# Designing a nanobody against Nitrincola FliT

The target is the flagellar protein FliT from Nitrincola.

Target sequence: MKNLMQLTHELGQLTSAAVKCCEDEDWQSLELYQEQRAVVLQALKEQLEQAPLVERDTAEAFREVIEATRLADQRIEAEVRAKRQQLMEEHSELQKTDKARRAYTRFD

Starting nanobody, numbered sequentially along the chain: QVQLQESGGGLVQAGGSLRLSCAASERSENLIFTGWFRQGPGKEREFAAAIMWRGSATYYADSVKGRFTISRDNDKNTVYLQMNSLKPDDTAVYYCAALGASITGSSGVPILYMYWGQGTQVTVSS

Predicted complex (target, then binder):
Amino acid sequence: MKNLMQLTHELGQLTSAAVKCCEDEDWQSLELYQEQRAVVLQALKEQLEQAPLVERDTAEAFREVIEATRLADQRIEAEVRAKRQQLMEEHSELQKTDKARRAYTRFD
Amino acid sequence: QVQLQESGGGLVQAGGSLRLSCAASERSENLIFTGWFRQGPGKEREFAAAIMWRGSATYYADSVKGRFTISRDNDKNTVYLQMNSLKPDDTAVYYCAALGASITGSSGVPILYMYWGQGTQVTVSS
């Protein structure tokens, strides 16, 4: 069974990789990393619920990890949404251009 | 951006000791923890030990508990791994690793970052 630090290291590695995928526009790999991140994050939360966190600074550090992960997810989702919107706009412009060209060439 | 520099690796007889050092290029204020991973021949990289920069918590893999001790020197931004009772199975490249979280900046984007050193070889002979 992986301990809290091993889970936290995995979460950090996967989060860095996911951000890199956004930068590289590698959306297939991003989806795989997001699936893995969700599994690791759930495991981390479950261990934190079962383990007593006696020291305040330690509890705060793991809370920071959870919060940073959540905020990274929001950024990643925003970037994916923006890219999807960009592709929809590009497709719509191509359709308008194609329709105009077809209409123009159909005059008798 | 944090740069990590390992030192202290080498060749040692089984039962011996080594002390690894990992110096960070920046203050630890953005770091959550710093620690060590290791990768033995033909094996996956595995967690060995870590220390939190806030508080006093330390963490160890089961395979090294009782033999390895992690500590830090905040003034030098350095983390140490004291490795005692070394075994041939401890032979590996030891990587310093740090997890940081940045919430600063005008963009307000918090990001978890994993920083890695270049690694230092530890070889434990029979």

All structures and binding effects here are computed predictions, not laboratory measurements.

## The CDR2 and CDR3 loops

The first mutant is R54Y/G55R in CDR2. The starting design has no reliable docked position, so neither original residue has known contacts. The pair is predicted to be unfavorable for binding. The mutant does not settle on the target either, leaving no contacts to explain why.

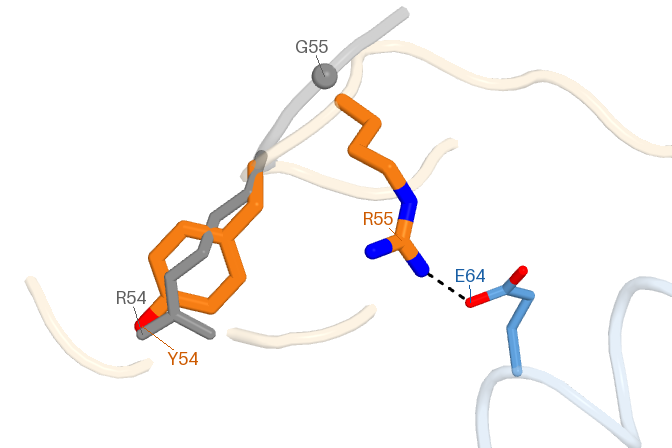
R54Y/G55R near target E64, with the old binder laid onto the new pose; old side chains are gray, new ones orange and target residues blue. The close-ups each come from a single predicted structure, whose polar contacts are dashed; the description keeps to bonds found in a majority of the models.

P110L replaces a CDR3 proline whose partners are likewise unknown. Taken alone, this mutant is predicted to bind less tightly than the starting design. Its placement stays uncertain. Losing proline's rigidity could matter, but that is a guess.

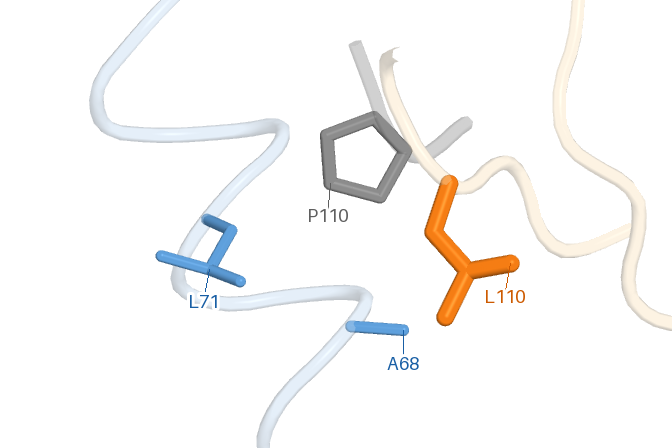
P110L with target A68 and L71.

M114T changes a methionine late in CDR3, again without assignable contacts. The model suggests much higher affinity, and this becomes the best design so far. The binder now docks convincingly, with T114 against target H9, G12 and Q13. A short, polar side chain plausibly fits this helix surface better than a long methionine.

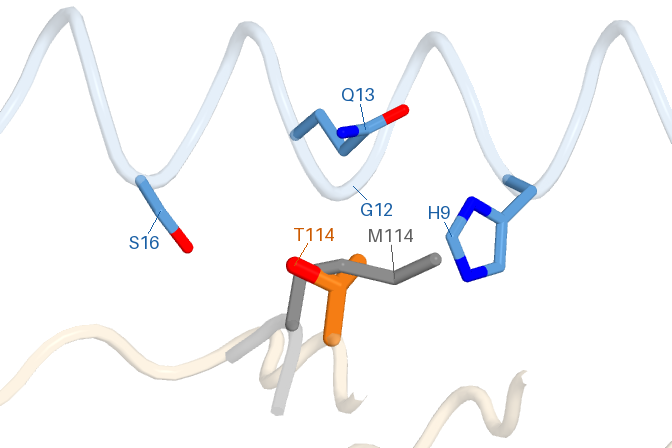
M114T with target H9, G12, Q13 and S16.

I111V trims a CDR3 isoleucine that rests on target A68 and L71. The predicted grip loosens sharply. Valine only grazes A68 and loses L71, so the missing carbon probably matters for reaching this hydrophobic patch.

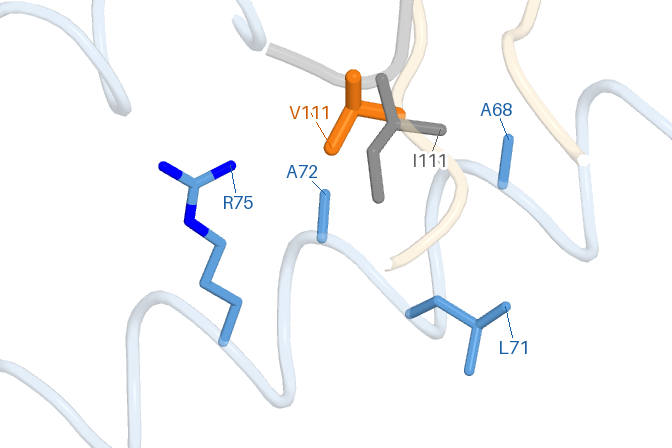
I111V with target A68, L71, A72 and R75.

R54N replaces a CDR2 arginine that lies against target A61 and forms a salt bridge with target E64. The model says this greatly weakens the interface. The binder no longer docks reliably, presumably because asparagine has neither the reach nor the charge to pair with E64.

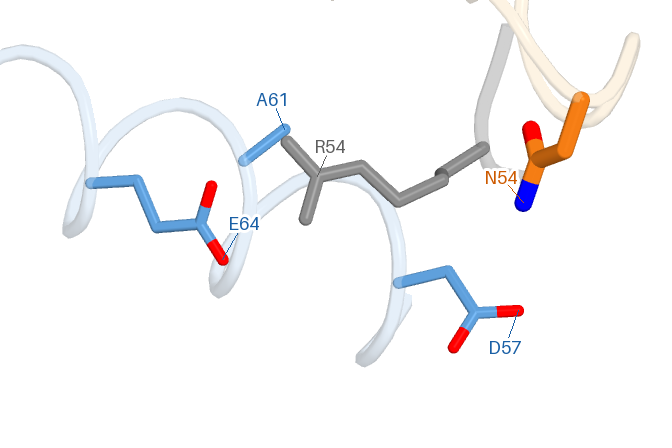
R54N, laid onto the earlier design's pose, with target D57, A61 and E64.

A101L/T104Y changes two CDR3 residues: A101 just brushes target A68, while T104 has no lasting contact. Together they make the binder stickier in the prediction, and both are carried forward. L101 leans on target E64, Y104 finds no steady partner, and the contacts of binder L99 with target T8 and binder I103 with target L71 disappear. Leucine may usefully cover the glutamate's carbon chain, but neither mutation is tested alone, so neither gets the credit.

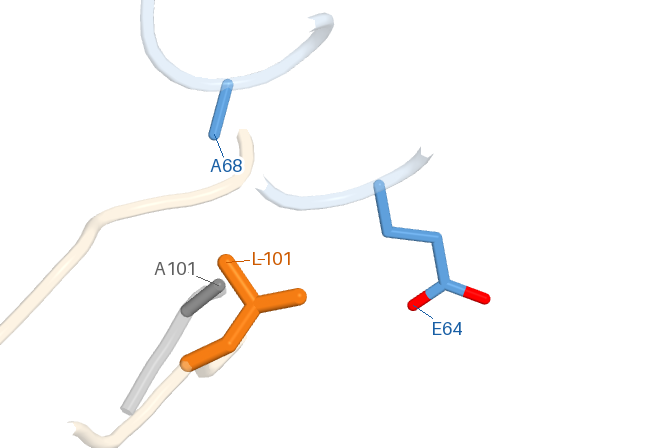
A101L with target E64 and A68.

## The target's N-terminus

Y59E puts an acid in place of a CDR2 tyrosine that sits on target L4 and M5. It is predicted to be unfavorable for binding. Glutamate touches target N3 and M5 but forms no hydrogen bond, and binder F47 loses target M5, among other shifts. It seems to give up the ring's packing for little in return.

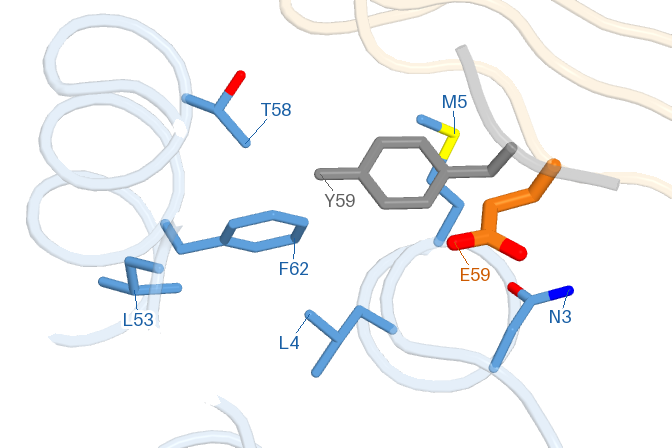
Y59E with target N3, L4, M5, L53, T58 and F62.

Y59Q swaps the same tyrosine, still on target L4 and M5, for a neutral amide. This mutant is expected to bind less tightly than the best design so far. Glutamine touches target N3, L4 and M5 and hydrogen-bonds to the M5 backbone. Binder F47 again loses M5, and binder S56 loses its backbone hydrogen bond to target E55, so the losses apparently outweigh the gain.

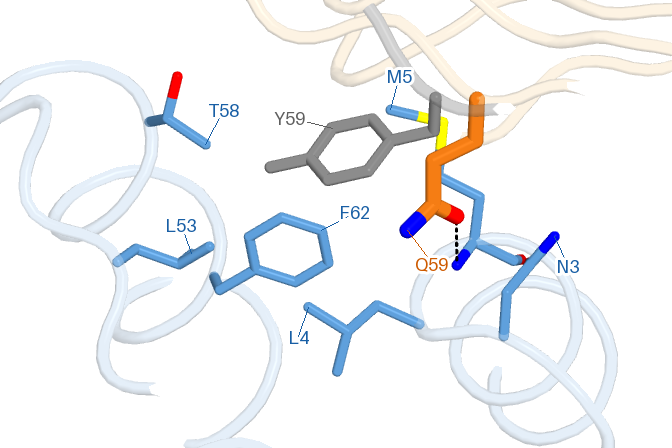
Y59Q with target N3, L4, M5, L53, T58 and F62.

Y59D replaces that tyrosine with a shorter acid. The model suggests higher affinity, making this the best design so far. D59 hydrogen-bonds to target N3 and to the backbone of L4 and M5, while the backbone of binder Y60 also bonds to N3.

Target L4 and M5 begin a helix, where exposed backbone NH groups welcome a negative charge. Aspartate probably caps that helix, whereas glutamate and glutamine are a carbon too long to sit as neatly.

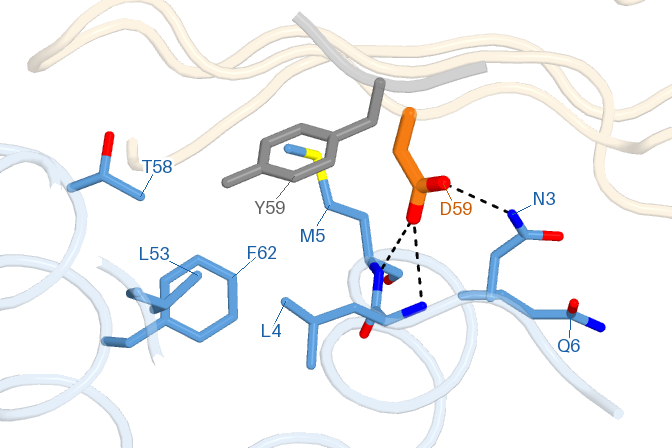
Y59D with target N3, L4, M5, Q6, L53, T58 and F62.

## The target's helical face

L112P changes a CDR3 leucine that covers target V65 and A68. The modelled grip becomes much looser. Proline touches target T15, A68 and T69 but leaves V65. Despite new contacts here and elsewhere, losing that hydrophobic cover or constraining the loop's backbone probably costs more.

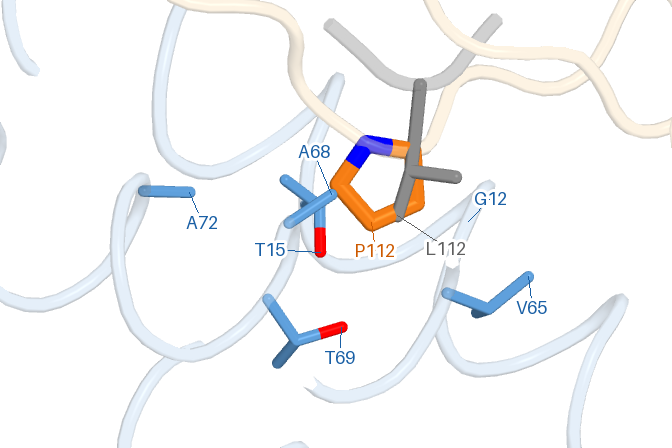
L112P with target G12, T15, V65, A68, T69 and A72.

M52L alters a CDR2 methionine nestled among target M5, T58 and F62. The model says the interface weakens greatly. Leucine keeps M5 and T58 but misses F62, while binder R54 comes off target A61 and binder L99 off target V65. This pocket likely needs methionine's longer, unbranched chain.

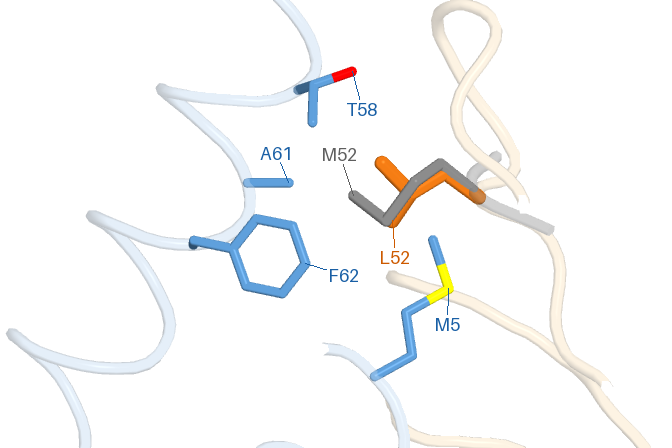
M52L with target M5, T58, A61 and F62.

D59Y/A97V restores tyrosine where aspartate bonds to target N3, L4 and M5, and enlarges a CDR3 alanine touching target H9. The pair makes the binder far less sticky in the prediction. Y59 keeps only M5, and although V97 still meets H9, binder F33 no longer does. Losing the helix cap fits the earlier comparison of tyrosine and aspartate, but valine may contribute too.

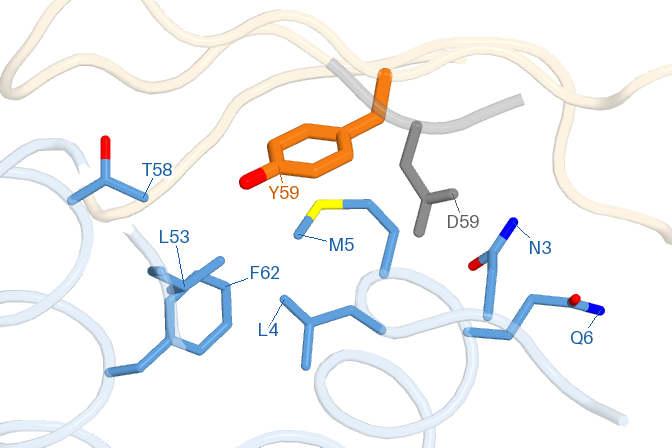
D59Y with target N3, L4, M5, Q6, L53, T58 and F62.

A97V/G105R enlarges the same alanine beside target H9 and replaces a CDR3 glycine with no steady partner. The pair is predicted to be strongly unfavorable. R105 gains a salt bridge with target E79 and V97 stays on H9, but binder F47, A50 and A57 lose target N3, M5 and T58, respectively. The binder seems to shift, though this mutant cannot show which mutation is responsible.

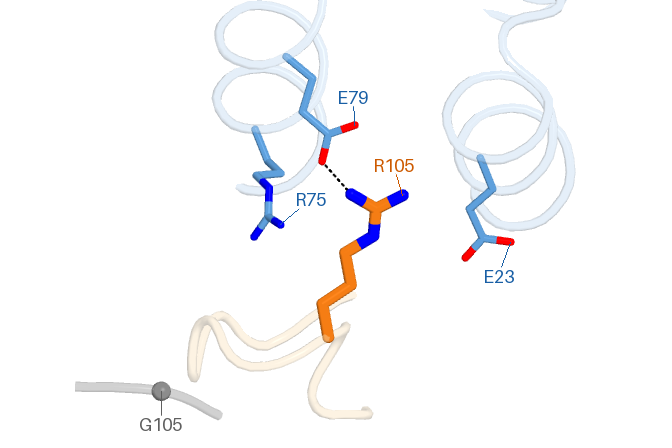
G105R, with the old binder laid onto the new pose, near target E23, R75 and E79.

## The center and rim of the interface

R54N returns in the current background, where arginine still meets target A61 and pairs with target E64. The mutant is predicted to bind far less tightly than the best design so far. Reliable docking is lost again, suggesting that the helix cap cannot make up for the missing arginine.

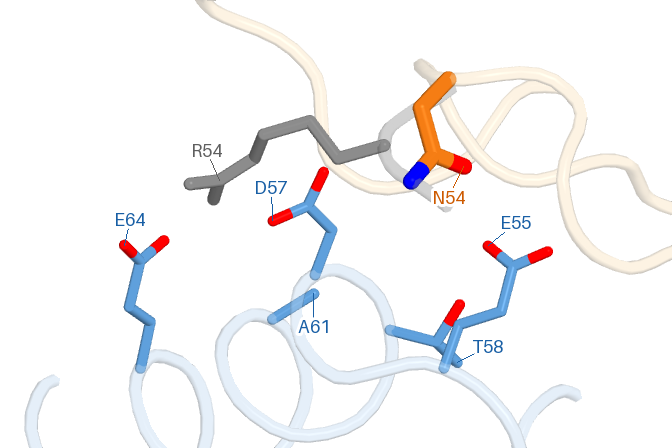
R54N with target E55, D57, T58, A61 and E64.

I111V also returns, at a point when I111 has no lasting target contact. The model suggests that affinity stays about where it was, and isoleucine is kept. Valine makes no steady contact either. The earlier penalty probably depended on this position touching target A68 and L71, so a mutation's effect can change with its background.

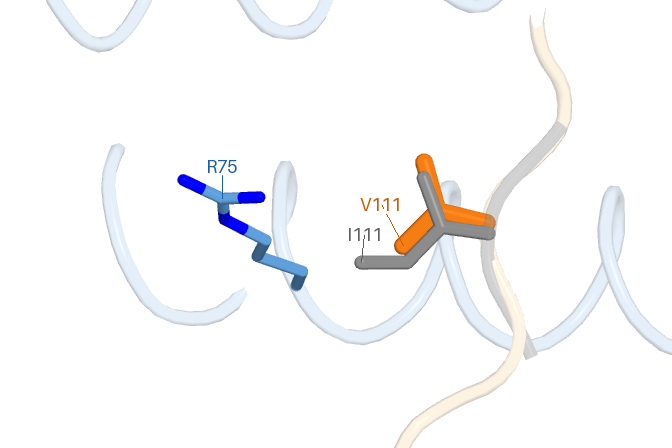
I111V with target R75.

A97V now appears alone, at the alanine against target H9. The predicted grip loosens sharply. Valine only skims H9, binder F47 loses target N3, and binder D59 loses its bonds to the backbone of target L4 and M5. The extra bulk probably nudges the binder out of position. Valine alone could therefore account for the poor results of both double mutants containing it, leaving G105R's own effect unknown.

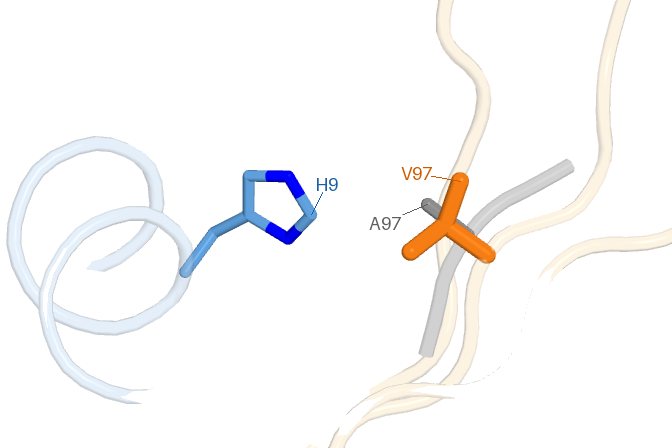
A97V with target H9.

S28T adds a methyl group to a CDR1 serine with no steady contact. The model says the interface stays essentially intact, and serine is kept. Threonine does not engage the target either, which likely explains the indifference.

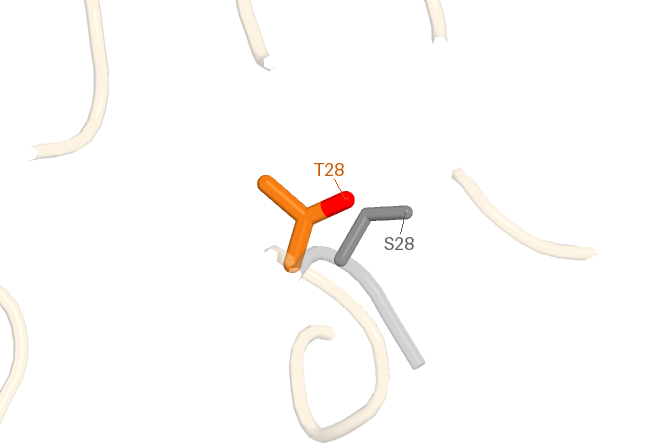
S28T, with no target residue close enough to draw.

## The interface as a whole

The best design overall carries Y59D/A101L/T104Y/M114T. It docks convincingly and is predicted to bind far better than the starting nanobody.

Final sequence: QVQLQESGGGLVQAGGSLRLSCAASERSENLIFTGWFRQGPGKEREFAAAIMWRGSATDYADSVKGRFTISRDNDKNTVYLQMNSLKPDDTAVYYCAALGLSIYGSSGVPILYTYWGQGTQVTVSS

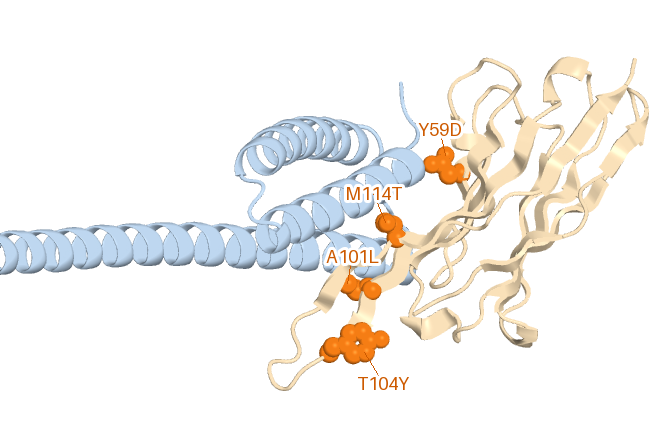
The final complex, with the target pale blue, the binder pale orange and side chains that differ from the start as orange spheres.

Around target H9, G12 and Q13, the predictions favor small side chains: threonine at binder position 114 and alanine at 97, with binder F33 and W116 also flanking H9. At the target's N-terminal helix, they favor aspartate at binder position 59 over glutamate, glutamine or tyrosine. Binder M52 reaches target M5, T58 and F62, and binder R54 supplies a long, positive partner for target E64.

The target's V65, A68 and L71 patch takes hydrophobic cover from binder I32, L99, V109, P110 and L112. Binder L101 and Y104 are supported only as a pair, while positions 28 and, in this design, 111 tolerate the conservative changes tried.

The predictions argue against shortening and neutralizing binder R54, introducing branching at 52 or 97, and putting proline at 112. They also caution against trusting a new contact in isolation, since several mutants gain one while losing hold elsewhere.